The surface covered by the starting nanobody was mostly helical, a stretch of leucine, isoleucine, methionine and aromatic side chains with a short loop and a few polar groups alongside. It belonged to a Desulfovibrio protein of the LprI family of lysozyme inhibitors.

Target sequence, possibly a single domain of the protein: MNPPTGSQSTAPDADQDDFSPAQADSLFSPAYQACMDRAAGVTTDMQDCIAAELERLEKVIALKQVALAPVLGEERAKSLHEAVVAWESLRKNGSSAMYDPDGGTLSPLIASMWYLEQTARMAQWLNNLGENAE

Starting nanobody: QVQLVESGGGLVQAGASLRLSCAASGSISISSMTIMGWYRQAPGKQRELVAAIFIGQGFKNYADSVKGRFTISRDRAKNMVYLQMNSLKPEDTAVYYCNFRNLDFSSPEESWGQGTQVTVSS

Every structure and binding effect described here was predicted by computation, not measured. Residues are numbered sequentially along each chain, not by an antibody scheme, and belong to the binder unless marked as the target's. At each step, a script made one or two swaps in the template, meaning the best design so far.

Step 1 combined I30D in CDR1 with F59L in CDR2. I30 had no lasting contact with the target, while F59 lay against target Y32 and M36. The variant was predicted to bind more tightly than the starting design and became the template. D30 stayed free, and L59 met target M36 and M113. The binder shifted, bringing Q57 against target F28 and into a hydrogen bond with target Y32; N61 reached target M46, and F105 left target W114. The smaller leucine may have allowed this reseating, though neither swap was tested alone.

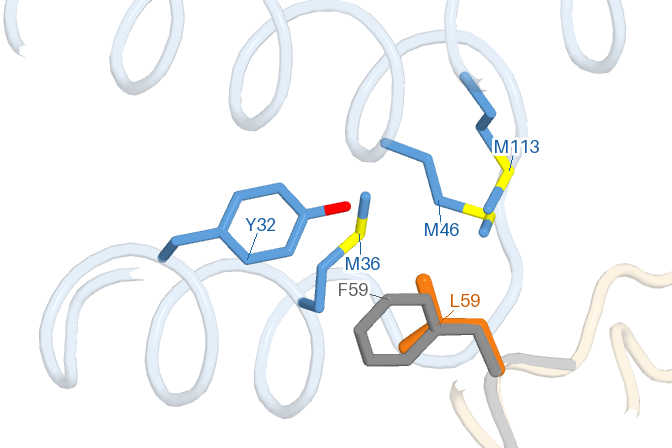
F59L is shown near target Y32, M36, M46 and M113, with the old binder laid onto the new pose, the old side chain gray, the new one orange and target residues blue. In every panel, a dashed line is a polar contact in that particular model; the discussion ignores those that don't recur across predictions.

Step 2 paired S32K with A52L. S32 had been hydrogen-bonded to target E117, and A52 rested on target L106. The variant was predicted to be strongly affinity-lowering and was dropped. No reliable pose emerged. Lysine might seem a natural partner for glutamate, but either its length or the added bulk beside target L106 could have spoiled the fit.

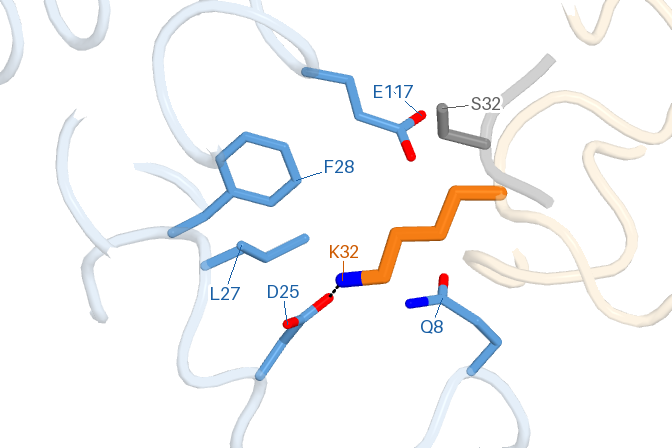
S32K is shown with target D25, L27, F28 and E117.

Step 3 made F54T and, in CDR3, R101L. F54 sat among target L106, L109, I110 and M113, whereas R101 only grazed target L106 and I110. The computed binding verdict was strongly unfavorable, so the template stood. Again the binder could not be placed with confidence. A small, polar threonine probably could not fill the ring's hydrophobic site, although R101L may have contributed.

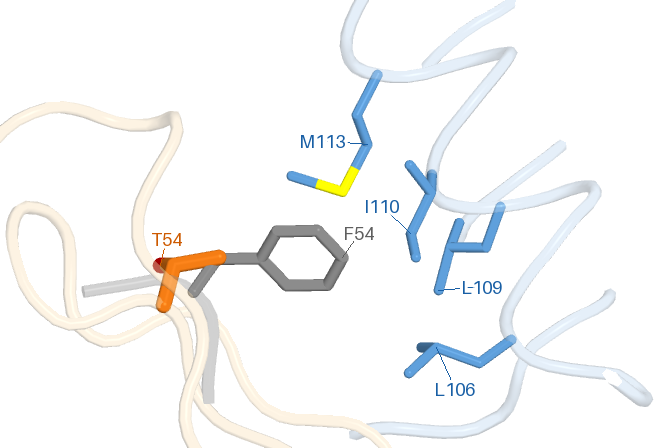
F54T is shown among target L106, L109, I110 and M113, with the variant laid onto the earlier design's pose.

Step 4 tried S32F alone, replacing the serine that hydrogen-bonded to target E117. Against the target, the variant was predicted to perform better than the template, and it was carried forward. F32 lay against target Q23, L27, F28 and E117, while Q57 lost its contact with target F28. Burying a broad nonpolar side chain apparently more than repaid the lost hydrogen bond.

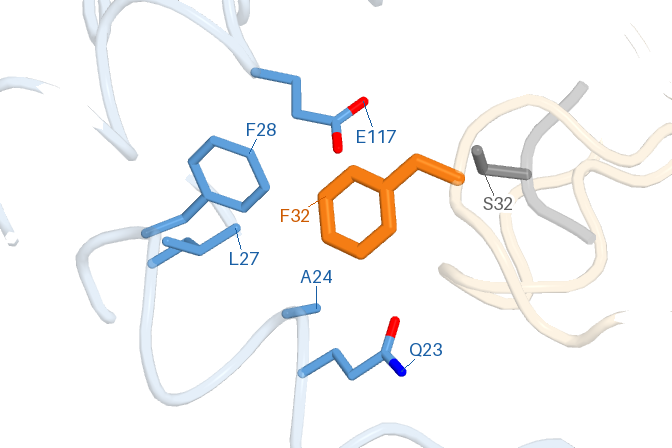
S32F is shown beside target Q23, A24, L27, F28 and E117.

Step 5 brought in I55V and L103M. I55 brushed target F19, and L103 leaned on target M98 and I110. The modelled complex held about as tightly as the template's, and the swaps were not kept. Both new residues reproduced the old contacts, suggesting that similar hydrophobic side chains could do the same jobs.

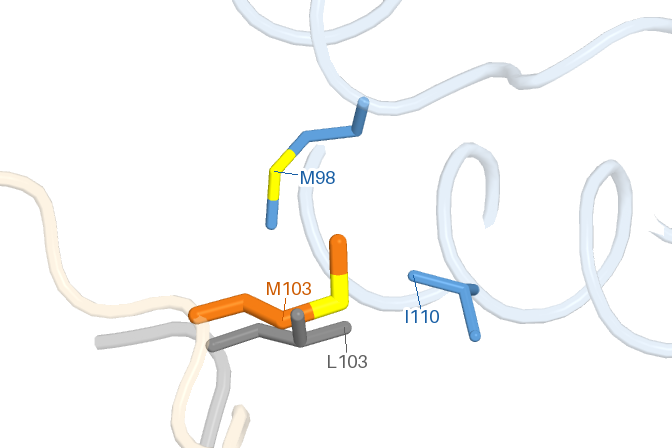
L103M is shown with target M98 and I110.

Step 6 joined F54M to Q57F. F54 occupied the cluster of target L106, L109, I110 and M113, and Q57 hydrogen-bonded to target Y32. The prediction classed the pair as strongly affinity-lowering, and it was discarded. With no trustworthy pose, the cause remained uncertain. Flexible methionine may have been a poor substitute for a flat ring, and phenylalanine could not supply glutamine's hydrogen bond.

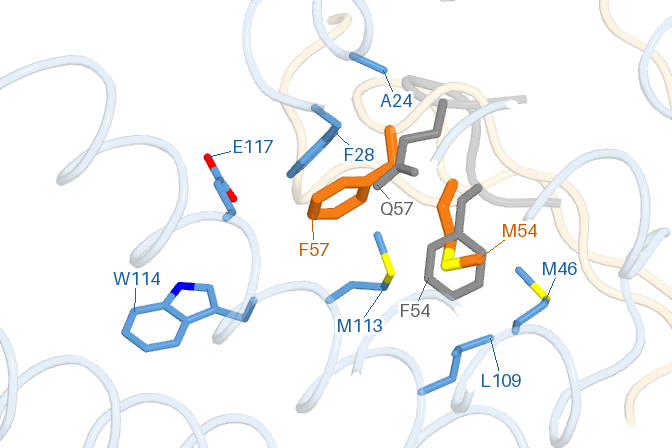
Q57F and F54M are shown with target residues including F28, L109, M113 and W114.

Step 7 made S31N and R101K. S31 had no steady partner on the target, and R101 skimmed target L106 and I110. The predicted binding verdict was favorable, and this variant became the template. Neither N31 nor K101 held a stable target contact, so the contacts did not explain the gain.

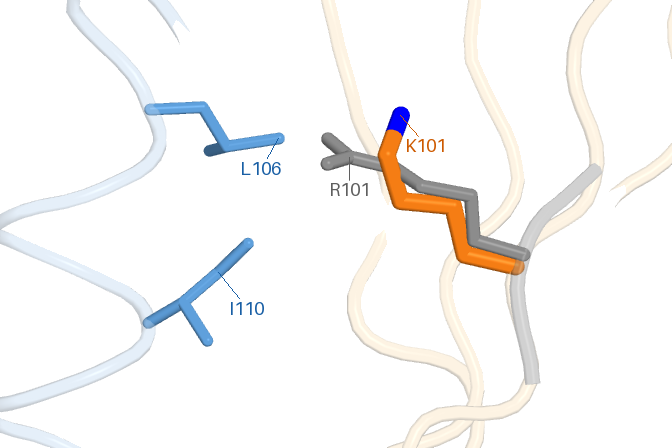
R101K is shown near target L106 and I110.

Step 8 changed two neighbors, F32I and M33V. In this template, F32 spanned target Q23, A24, L27, F28 and E117, and M33 touched target M98, M113 and W114. The variant was expected to perform far worse than the template and was set aside. In a shifted pose, I32 reached only target W114 and E117, V33 lost target M113, and I53 came away from target F19. Both replacements branch close to the backbone and probably lacked the reach of the originals.

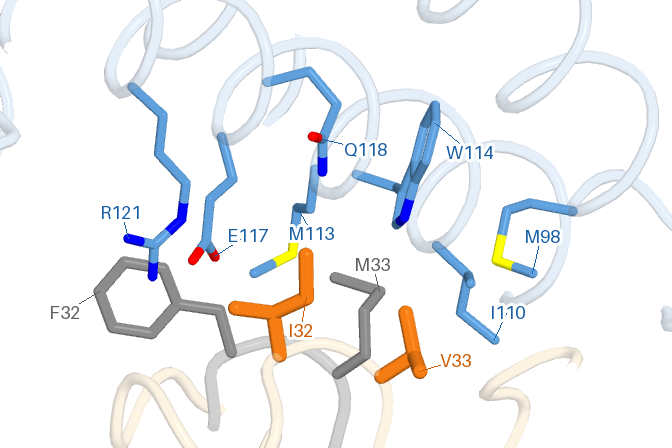
F32I and M33V are shown with target residues including M98, M113, W114 and E117.

Step 9 introduced L59P and F105P. L59 touched target M36, and F105 was by now back against target W114. The modelled complex bound less tightly, leaving the template unchanged. P59 met target M36 and M113, while P105 had no steady partner. Q57 gained a hydrogen bond to the backbone of target M113, but F32 lost target Q23 and I53 lost target F19. Proline restricts the backbone and lacks an amide hydrogen, so either swap may have distorted its loop.

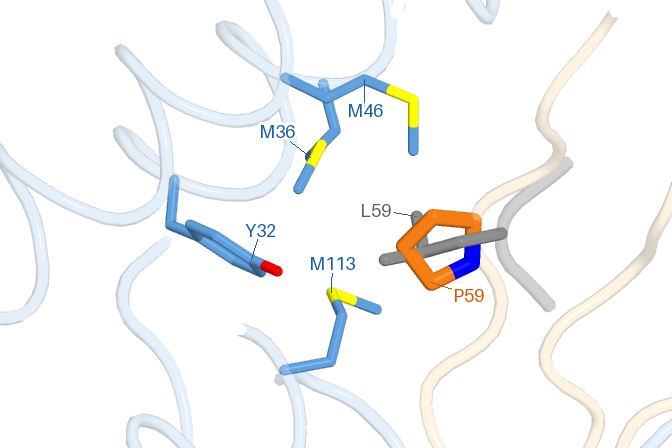
L59P is shown with target Y32, M36, M46 and M113.

Step 10 coupled I35V with N102D. I35 pressed on target I110, while N102 made no lasting contact. The variant was computed to be affinity-lowering and was not retained. V35 lost target I110 and merely brushed target L106, and D102 remained out of contact. Removing a methyl group may have loosened the packing, although the new charge could also have mattered.

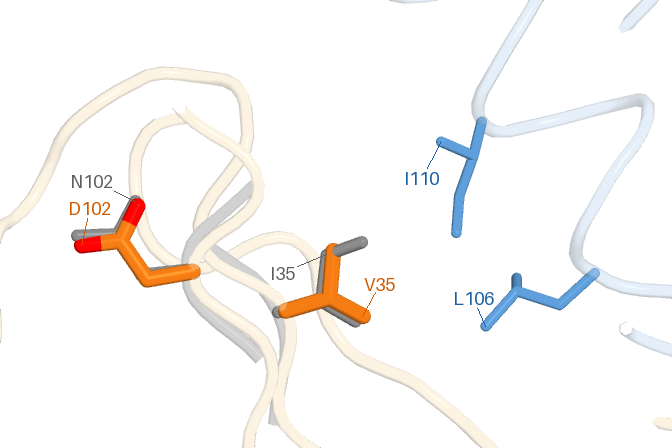
I35V and N102D are shown near target L106 and I110.

Step 11 tested Q57E by itself. In this template, Q57 again rested on target F28 and still hydrogen-bonded to target Y32. The computed verdict on binding was unfavorable, and glutamine stayed. E57 only grazed target F19 and M113; F32 also lost target Q23 and A24, and I53 lost target F19. Glutamate has nearly the same shape as glutamine, so the likely problem was its charge, which is costly to bury, or its inability to donate a hydrogen bond.

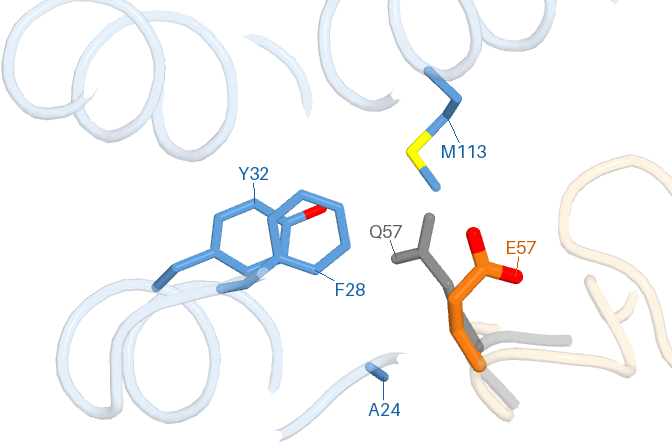
Q57E is shown with target A24, F28, Y32 and M113.

Step 12 made L59M and N61H. L59 lay on target M36. N61 hydrogen-bonded to target T43 and the backbone of target G41 while nestling against target M46, L106 and L109. The variant was predicted to perform far worse than the template and was dropped. The pose moved, and H61 bonded to target T105 instead. M59 touched target M36, M46 and M113, but F32 and M33 each lost some former partners. The bulkier histidine plausibly could not reproduce asparagine's geometry, though its effect was not isolated.

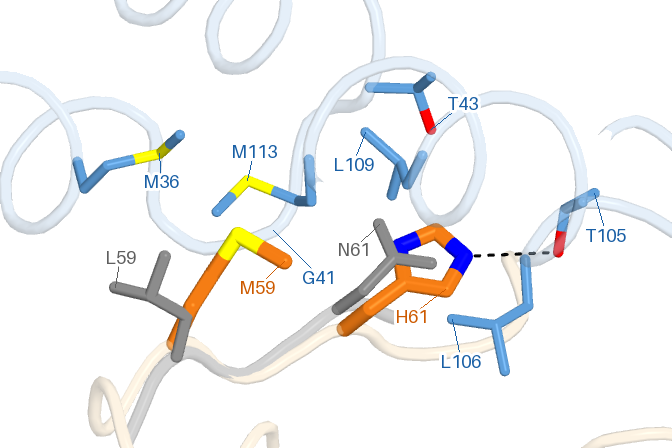
N61H and L59M are shown with target residues including M36, G41, T43 and T105.

Step 13 made only N61T, replacing the asparagine that bridged target G41 and T43. The complex was predicted to be far less tight than the template's, so asparagine remained. T61 kept the bond to target G41 and the packing with target M46 and L109, but lost target T43 and L106. Y62 also stopped packing against target G41. The shorter threonine apparently could not serve both hydrogen-bond partners at once.

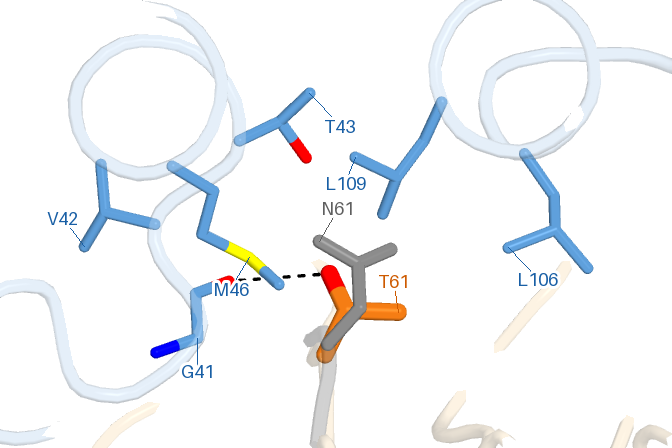
N61T is shown with target G41, V42, T43, M46, L106 and L109.

Step 14 paired F32M with I53L. F32 covered target Q23, A24, L27, F28 and E117, and I53 touched target F19. The variant was predicted to be roughly affinity-preserving, and the template was retained. M32 kept only target F28 and E117, and L53 had no steady contact. Since methionine reached target F28 where isoleucine had not, that contact may have mattered more than the ring's full spread.

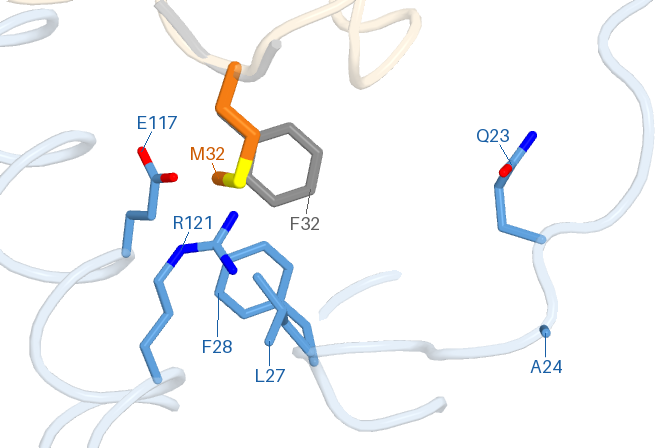
F32M is shown with target residues including Q23, L27, F28 and E117.

Step 15 combined L59I and N61Y, replacing the leucine on target M36 and the asparagine bonded to target G41 and T43. The modelled binding verdict was strongly unfavorable, and both swaps were discarded. I59 met target M36 and M113, while Y61 touched target G41 and L106 and bonded to target T105. The binder shifted, breaking the backbone hydrogen bond between Y62 and target G41 and pulling A52 off target L106. Tyrosine was probably too large for the site.

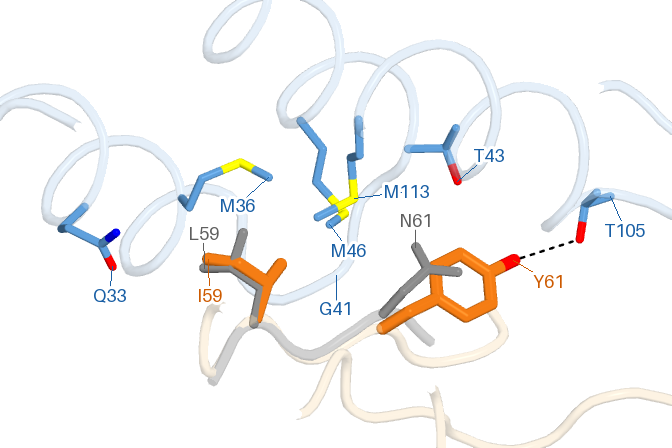
N61Y and L59I are shown with target residues including M36, G41, T43 and T105.

Step 16 tried G58R, at a glycine that lightly brushed target F19. The variant was expected to perform on par with the template and was not adopted. R58 lay against target F19 and formed a salt bridge with target D25, and D30 gained a hydrogen bond to target S20. However, Q57 lost its bond to target Y32, so gains and losses may have cancelled.

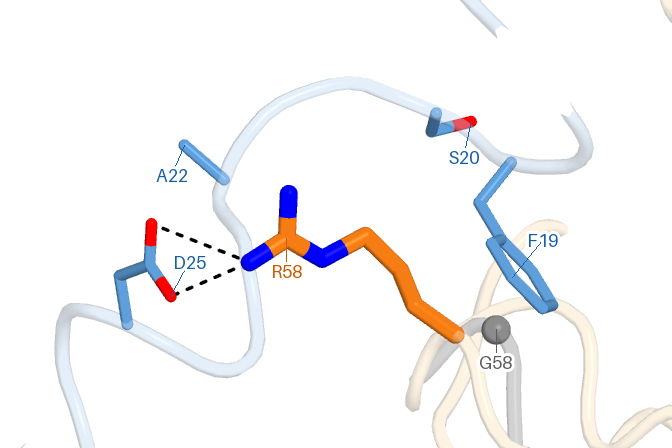
G58R is shown near target F19, S20, A22 and D25.

Step 17 made F105V, removing the ring that rested on target W114. The modelled complex bound about as tightly as the template's, and the template stayed. V105 had no steady contact, suggesting that the ring had contributed little. In hindsight, losing that contact was unlikely to explain step 9.

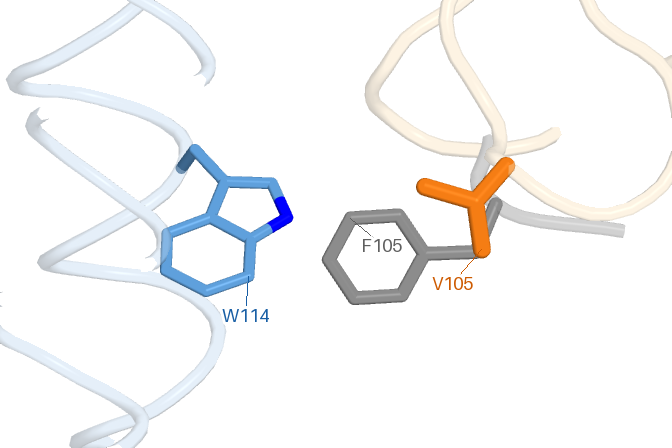
F105V is shown beside target W114.

The best design overall came from step 7 and carried I30D, S31N, S32F, F59L and R101K. It was predicted to bind far better than the start, with a confidently modelled interface.

Final sequence: QVQLVESGGGLVQAGASLRLSCAASGSISDNFMTIMGWYRQAPGKQRELVAAIFIGQGLKNYADSVKGRFTISRDRAKNMVYLQMNSLKPEDTAVYYCNFKNLDFSSPEESWGQGTQVTVSS

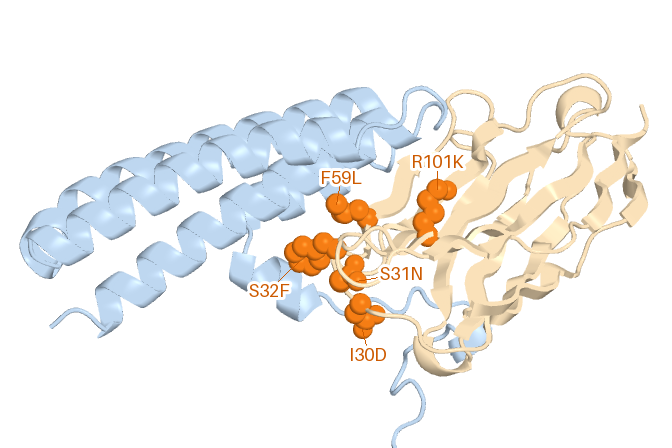
The whole final complex is shown with the target pale blue, the binder pale orange and the side chains that differ from the start as orange spheres.

The predictions favored a binder that covered the target's hydrophobic helices with closely fitting nonpolar side chains. F54 sat among target L106, L109, I110 and M113, supported by M33, I35, L49, a small A52 and L103. Position 32 did best with a long or aromatic hydrophobic residue that reached target F28. Leucine served at 59, though it was never tested alone.

They also favored two neutral amides: N61, bonded to target G41 and T43 beside the backbone bond from Y62, and Q57, next to target F28 and Y32. Salt bridges from R19 and K60 to target D15 and D17, and backbone bonds to target D18, appeared in the final model but were never probed directly. The clearest things to avoid were replacing N61 and putting a negative charge at 57. Paired swaps also cautioned against losing the ring at 54, enlarging 52, shortening 35, placing short branched residues at 32 and 33, or adding proline at 59. Positions 53, 55, 58, 103 and 105 each tolerated a change, with no predicted gain.